Side-chain edits in a minibinder against a Lachnospiraceae winged helix family transcriptional regulator

Target sequence: MGRKEFDTLRLLLQDTKKVYTKEQIYSLVWNDAYCGDENAVTVHIGRLRNKIEDDSRIPRYVLTIWEIGYKLGDML

Starting binder, 91 residues: GFRIERTDSGNRRIFIFNVDDDDKRYEFIFIIERSSDDNTYILTIFVYITGDGKEKTEVFTLEFRVSGDIDDETIRIIFRLFIRLFMSEID

Structure prediction before any mutation:
Amino acid sequence: MGRKEFDTLRLLLQDTKKVYTKEQIYSLVWNDAYCGDENAVTVHIGRLRNKIEDDSRIPRYVLTIWEIGYKLGDML
Amino acid sequence: GFRIERTDSGNRRIFIFNVDDDDKRYEFIFIIERSSDDNTYILTIFVYITGDGKEKTEVFTLEFRVSGDIDDETIRIIFRLFIRLFMSEID
């Protein structure tokens, strides 16, 4: 549970310009074959945001790229 | 409270943060090294806890690579995010 959140933040940091799809996040963080469990990643990103964002409804560090996936924010 | 210590050592920079929570002290050690292979950095995080017994115990470690240029402000943001995440897991 918490380990996956650390692994997700680590993943996004590996390429701060890359947009990772839900499938890519699932495969790399769960270390398992993606089987269409898109809700798992969505719930997971929400939990990560609740722990690290100042306001999870206005994310600055974990951004949604509409219809593509997620990336690290440009707070840098 | 929260304190920040910074120590430079050659090609490696070390950031040390201490957080007191109840009767425990969490020490976060953030190590940043420039990789000699390409334009990447190796970031390593250790978390230690010290309790009433005075014994320092490692409770977390994570290592990863970051591509591209990162400055000190970005490093501090990254470490703050990891501290937030870690402390939320123990509450």

The site is a mostly helical face of the target, with hydrophobic Phe6, Leu9, Leu13, Leu48, Ile52 and Tyr61 bordered by charged side chains and by a loop carrying Asp15 and Thr16. The binder meets it with its first helix and fourth strand. All structures are computed, and every statement about binding is a prediction from those models, not a measurement. Each step edits the parent sequence, the best design so far. Residues belong to the binder unless assigned to the target.

Step 1, p.Arg65Lys/p.Leu85Lys, is predicted to impair binding severely. Strand residue 65 is peripheral, but helical Leu85 nestles among target Glu5, Phe6, Leu48, Lys51 and Ile52. The variant cannot be placed reliably, plausibly because lysine brings a charge into this largely nonpolar pocket. Both edits are dropped.

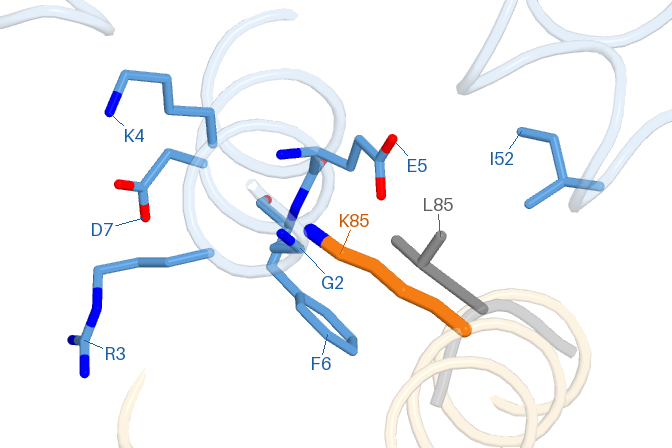
p.Leu85Lys overlaid on the parent pose near target Glu5, Phe6 and Ile52, with the old side chain gray, the new one orange and target residues blue. Each close-up shows one of several predicted models, with close polar atoms joined by dashes; the discussion ignores those that don't recur across predictions.

Step 2, p.Ser67Lys/p.Phe82Tyr, is predicted to improve binding. Loop residue 67, previously just grazing target Gln14, now forms a backbone-to-backbone hydrogen bond with it. Tyr82 keeps the ring contacts with target Phe6, Leu9 and Leu13 and adds hydrogen bonds to the backbone of target Phe6 and Arg10. Either edit may be responsible, and both enter the parent sequence.

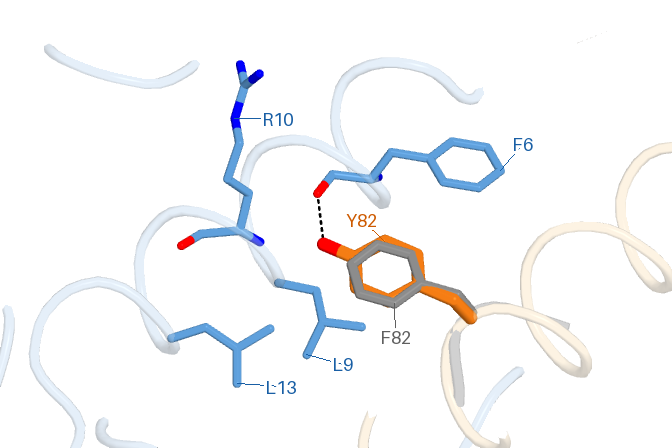
p.Phe82Tyr with target Phe6, Leu9, Arg10 and Leu13.

With p.Leu62Gln/p.Thr74Leu/p.Arg80Leu in step 3, the binder is more likely to bind, by the model. Leu62 only rested against target Arg10, whereas glutamine also reaches target Phe6 and hydrogen-bonds to its backbone and to target Asp7. On the helix, residue 74 shifts from target Leu76 to Thr16, and Leu80 gains a nonpolar contact with target Tyr61. Lys67 forms a salt bridge with target Asp15, although Tyr82 loses its hydrogen bonds. All three edits are kept.

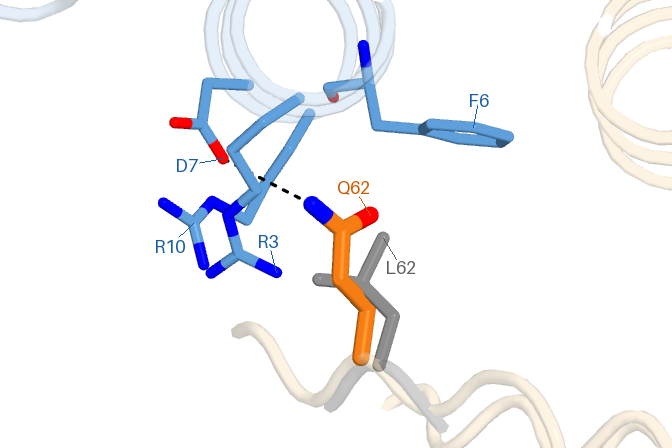
p.Leu62Gln with target Phe6, Asp7 and Arg10.

Step 4, p.Gln62Arg, is predicted to impair binding greatly. The glutamine's hydrogen bonds vanish, the new positive charge lies near target Arg3, and the Lys67 salt bridge is lost. A neutral amide probably suits a spot flanked by target arginines better, and Gln62 stays.

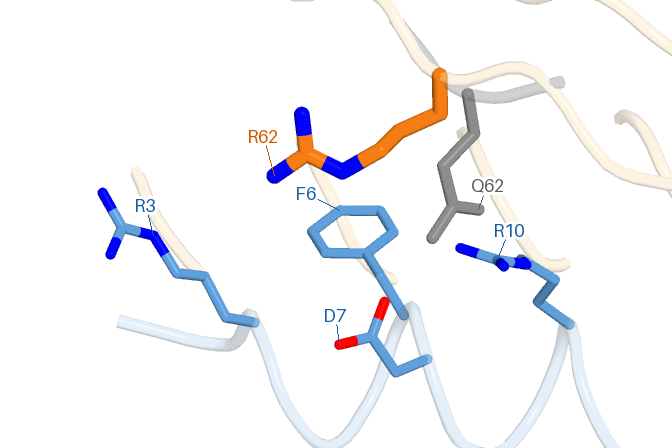
p.Gln62Arg with target Arg3, Phe6, Asp7 and Arg10.

In step 5, p.Phe60Tyr/p.Tyr82Arg/p.Ser88Pro leaves the binder far less likely to bind, by the model, and is discarded. No dependable complex emerges. Arginine replaces a ring lying on target Phe6, Leu9 and Leu13, proline may distort the helix beside target Lys51, and residue 60 gains a hydroxyl near target Phe6. Their effects cannot be separated.

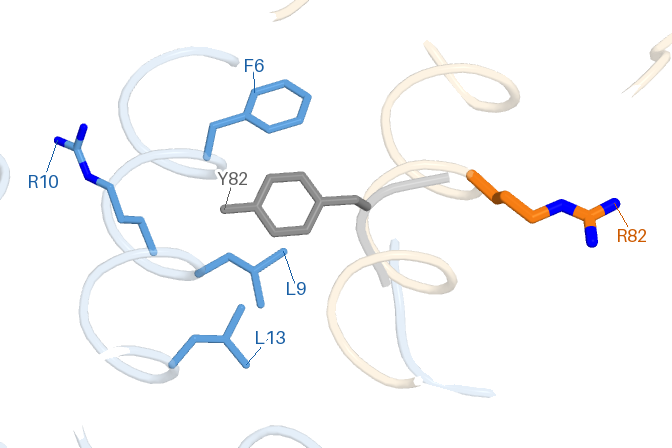
p.Tyr82Arg overlaid on the parent pose, with target Phe6, Leu9, Arg10 and Leu13.

Step 6, p.Glu55Lys/p.Phe60Leu/p.Val66Ala, is predicted to impair binding sharply and is not kept. Of these residues, only Phe60 has a firm contact in the parent, with target Phe6. Losing that aromatic pairing may matter, but the variant's position is too uncertain to tell.

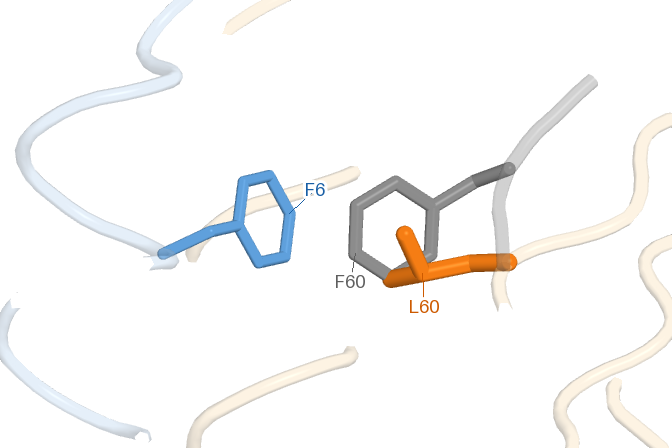
p.Phe60Leu with target Phe6.

For step 7, p.Glu73Ile, predicted binding is essentially unchanged. Isoleucine turns a glancing approach to target Met75 into a nonpolar contact, apparently too peripheral to help. The parent sequence stands.

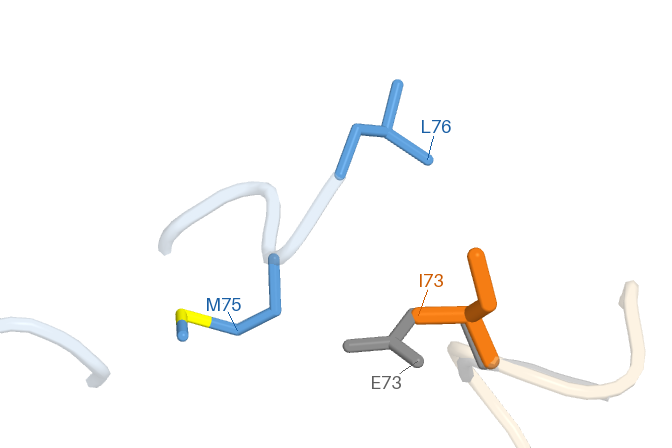
p.Glu73Ile with target Met75 and Leu76.

Step 8, p.Gln62Val/p.Glu89Gln, yields a design much less likely to bind, by the model. Valine cannot hydrogen-bond through its side chain and loses steady contact with the target. Gln89 exchanges a salt bridge with target Lys51 for hydrogen bonds to target Glu5 and the Gly2 backbone, and Lys67 loses its salt bridge. Step 4 makes the loss of Gln62 a likely contributor. Neither edit is retained.

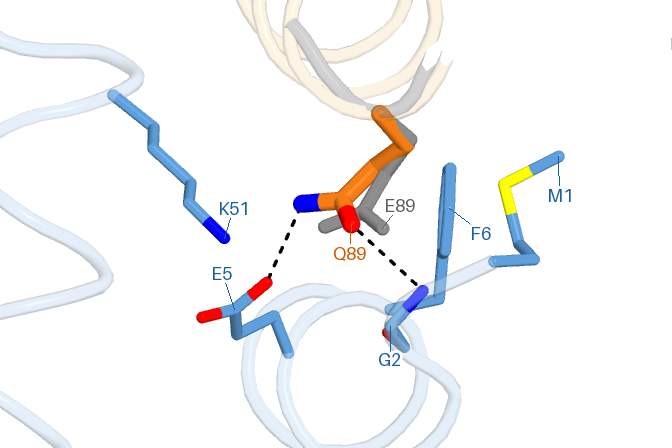
p.Glu89Gln with target Gly2, Glu5, Phe6 and Lys51.

Step 9, p.Gly68His, is predicted to improve binding. Glycine made no lasting contact from this loop. Histidine lies against target Asp15 and Thr16 and hydrogen-bonds to both the backbone and side chain of the latter. A ring able to pack and hydrogen-bond seems well matched to this polar edge, and it joins the parent sequence.

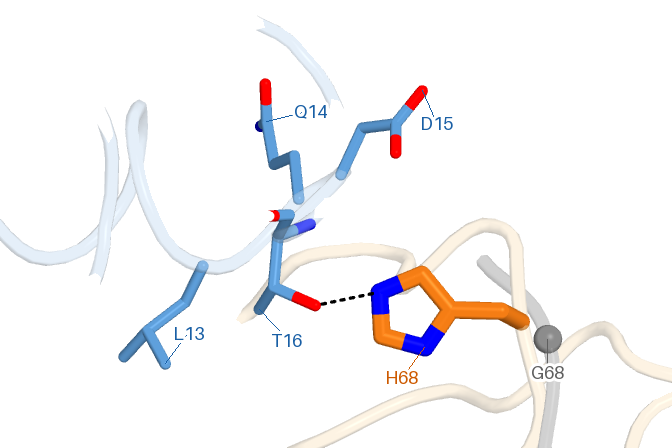
p.Gly68His with target Leu13, Gln14, Asp15 and Thr16.

Step 10, p.Ser88Ala/p.Glu89Asp, leaves predicted binding about level. Alanine still touches target Lys51. The shorter Asp89 contacts target Met1, giving up the Lys51 salt bridge and Phe6 contact but also escaping the like charge of target Glu5. These changes may offset each other, and the pair is not adopted.

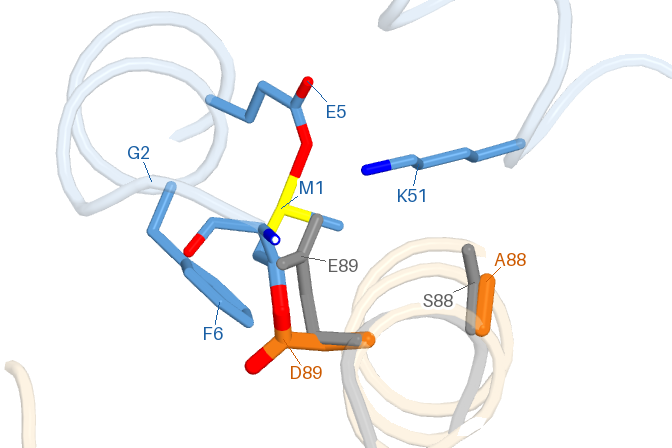
p.Ser88Ala/p.Glu89Asp with target Met1, Glu5, Phe6 and Lys51.

The step 11 variant, p.Phe60Leu/p.Val66Ala/p.His68Gln, is far less likely to bind, by the model, and is set aside. Leu60 still touches target Phe6, and residue 66 remains marginal. Gln68 hydrogen-bonds to the backbone of target Leu13 and Thr16 but loses histidine's contacts with target Asp15 and the Thr16 hydroxyl. Leu80 and Tyr82 part from target Tyr61 and Leu13, respectively, suggesting a less snug helix.

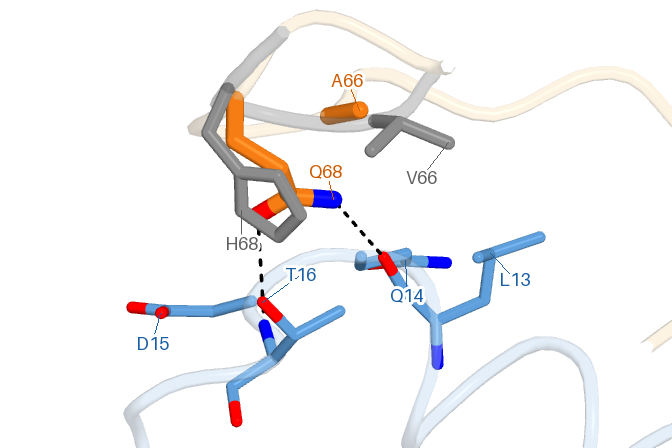
p.Val66Ala/p.His68Gln with target Leu13, Gln14, Asp15 and Thr16.

Step 12, p.Gln62Tyr/p.Lys67Thr/p.Arg84Tyr, is predicted to impair binding heavily, and the model finds no convincing arrangement. Besides replacing Gln62 and the lysine beside target Asp15, it removes Arg84, which pairs with target Asp54 and hydrogen-bonds to the target Ile52 backbone. Several polar anchors are probably lost together. The edits are rejected.

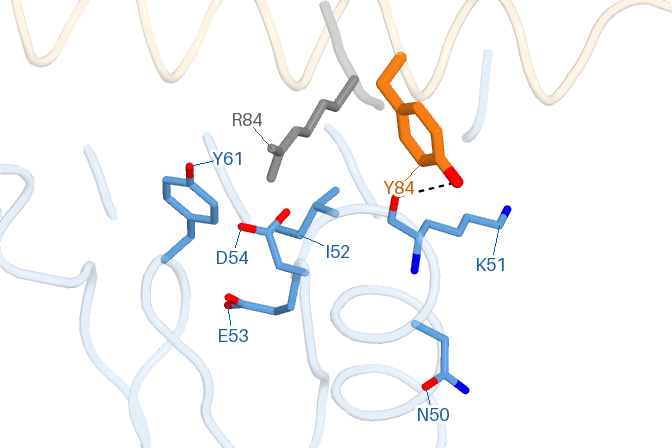
p.Arg84Tyr with target Ile52, Asp54 and Tyr61.

In step 13, p.Arg65Lys/p.Arg84Leu is predicted to impair binding greatly. Residue 65 loses only a faint contact with target Gln14. The binder adopts a different pose, with Leu84 among target Glu5, Phe6, Leu9, Leu48 and Ile52, roughly where Leu85 sat. Arginine's polar contacts may therefore hold the helix in register. The parent is retained.

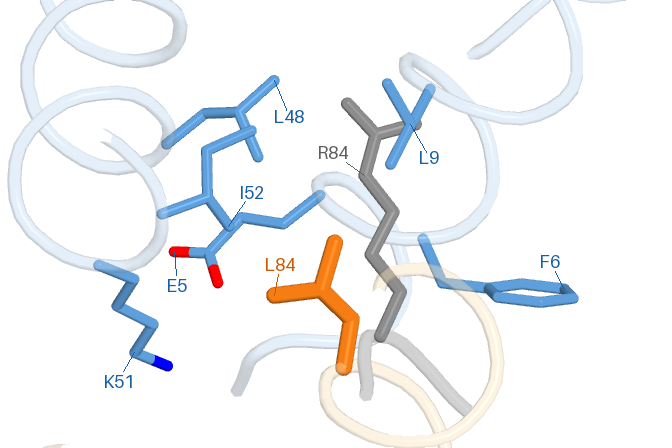
p.Arg84Leu, with the old binder overlaid on the new pose, near target Phe6, Leu9, Leu48 and Ile52.

Step 14, p.Phe60Leu/p.Leu81Lys/p.Glu89Asn, makes the design much less likely to bind, by the model. Lys81 gains a salt bridge with target Asp54 but gives up leucine's contact with target Leu9. Asn89 hydrogen-bonds to target Lys51 in place of the salt bridge. Leu60 disengages, and Gln62 loses its hydrogen bonds. The new polar contacts seem not to repay these losses, and nothing is carried forward.

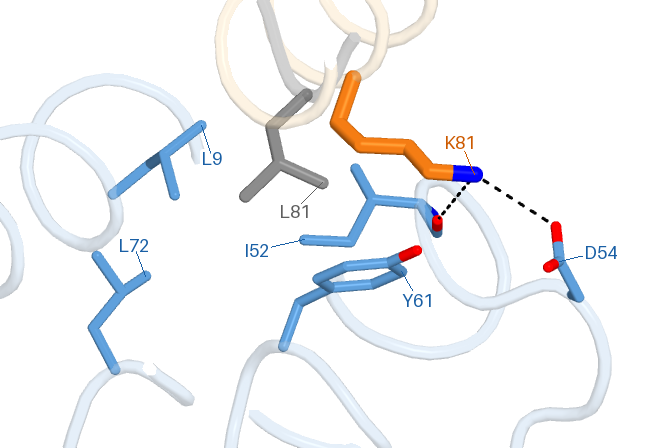
p.Leu81Lys with target Leu9, Ile52, Asp54 and Tyr61.

Step 15, p.Glu63Arg/p.Val66Ala/p.His68Gln, is predicted to impair binding and is dropped. Arg63 only brushes target Arg10, Ala66 touches target Gln14, and Gln68 and the helix shift much as in step 11. That step's larger penalty hints at a cost for Leu60, though the variants also differ at position 63.

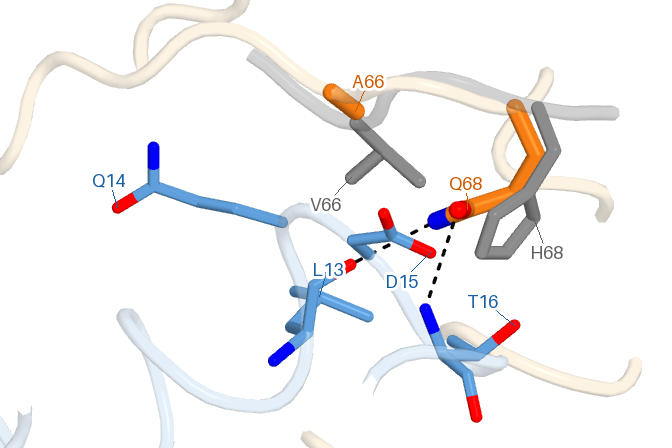
p.Val66Ala/p.His68Gln beside target Leu13, Gln14, Asp15 and Thr16.

Step 16, p.Asp20Ile, has no appreciable effect on predicted binding. Neither side chain engages the target from this position on the first strand, and Asp20 stays.

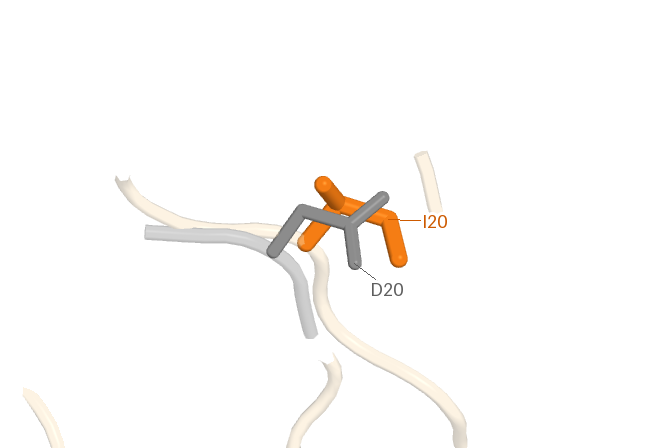
p.Asp20Ile, with no target residue close enough to draw.

After p.Phe60Tyr/p.Leu74Met/p.Ile78Leu in step 17, the binder is less likely to bind, by the model. Tyr60 and Leu78 preserve contacts with target Phe6 and Leu13, respectively, while residue 74 moves from target Thr16 to Leu72. Gln62 again loses its hydrogen bonds, suggesting that even conservative replacements can shift the strand. The parent is unchanged.

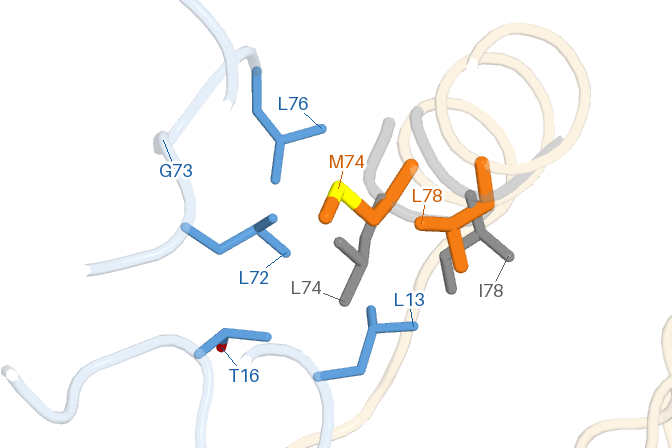
p.Leu74Met/p.Ile78Leu with target Leu13, Thr16 and Leu72.

Step 18, p.Leu74Glu/p.Arg84Phe, is predicted to impair binding severely and is discarded. The complex cannot be modelled with confidence. Glutamate introduces a charge where leucine met target Thr16, and phenylalanine cannot pair with target Asp54, consistent with the other replacements of Arg84.

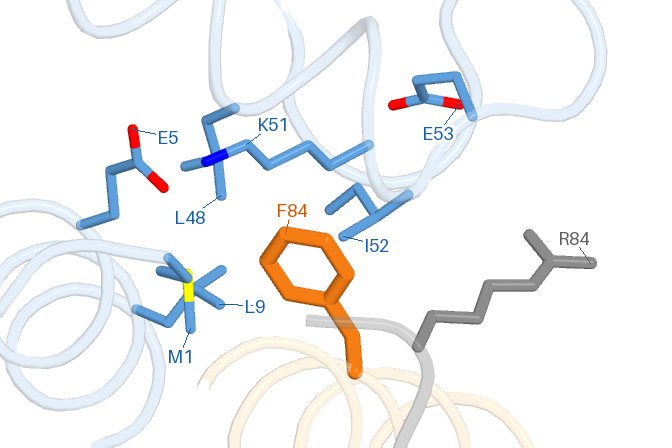
p.Arg84Phe with target Leu9, Leu48, Lys51 and Ile52.

Step 19, p.Arg65Pro/p.His68Gln/p.Glu89Asn, gives a variant far less likely to bind, by the model. Pro65 touches target Gln14, and Asn89 hydrogen-bonds to target Glu5 and Lys51, but Gln68 only skims the target loop and Gln62 loses its hydrogen bonds. Proline lacks a backbone NH and may disturb the strand. These edits are not kept.

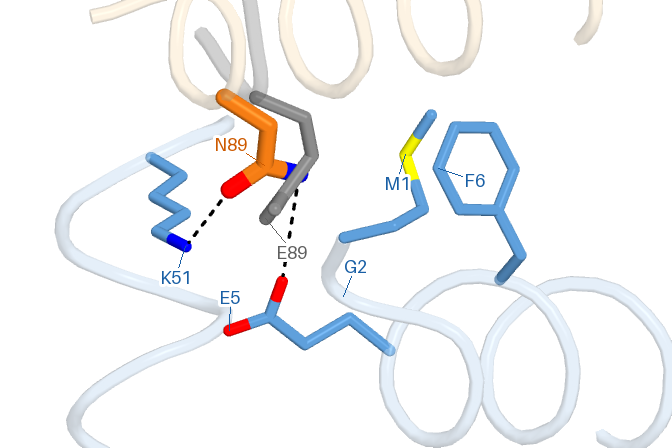
p.Glu89Asn with target Glu5, Phe6 and Lys51.

The best design is that of step 9, carrying p.Leu62Gln/p.Ser67Lys/p.Gly68His/p.Thr74Leu/p.Arg80Leu/p.Phe82Tyr. Its interface is confidently modelled, and it is predicted to bind far better than the starting binder.

Final sequence: GFRIERTDSGNRRIFIFNVDDDDKRYEFIFIIERSSDDNTYILTIFVYITGDGKEKTEVFTQEFRVKHDIDDELIRIIFLLYIRLFMSEID

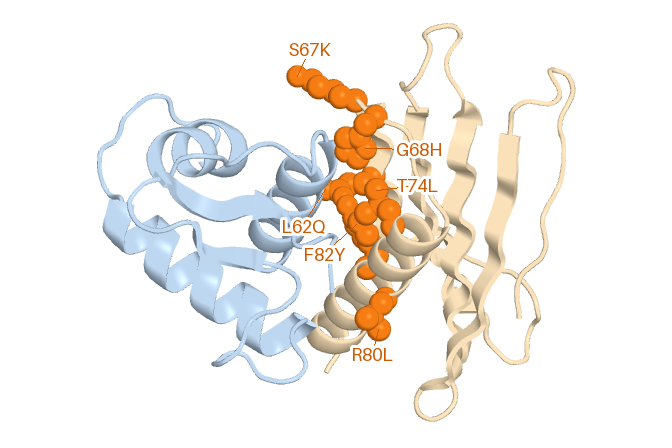
The final complex, with the target pale blue, the binder pale orange and side chains that differ from the start as orange spheres.

The predictions favor a hydrophobic center with polar anchors around it. Aromatic residues at 60, 64, 82 and 86 and aliphatic ones at 77, 78, 80, 81 and 85 cover target Phe6, Leu9, Leu13, Leu48, Ile52 and Tyr61. At the edges, the models favor a neutral amide at 62 for target Asp7 and the Phe6 backbone, histidine at 68 for target Thr16, and arginine at 84 for target Asp54, with Lys67 and Leu74 lining the target's Asp15–Thr16 loop. Positions 20, 73 and 88 tolerate the isoleucine or alanine tried there, and 89 tolerates a shorter acid. The predictions disfavor arginine at 62 and, on evidence from combined edits only, charges at 74, 81, 82 or 85, loss of Phe60, His68 or Arg84, and proline in the contacting helix or strand.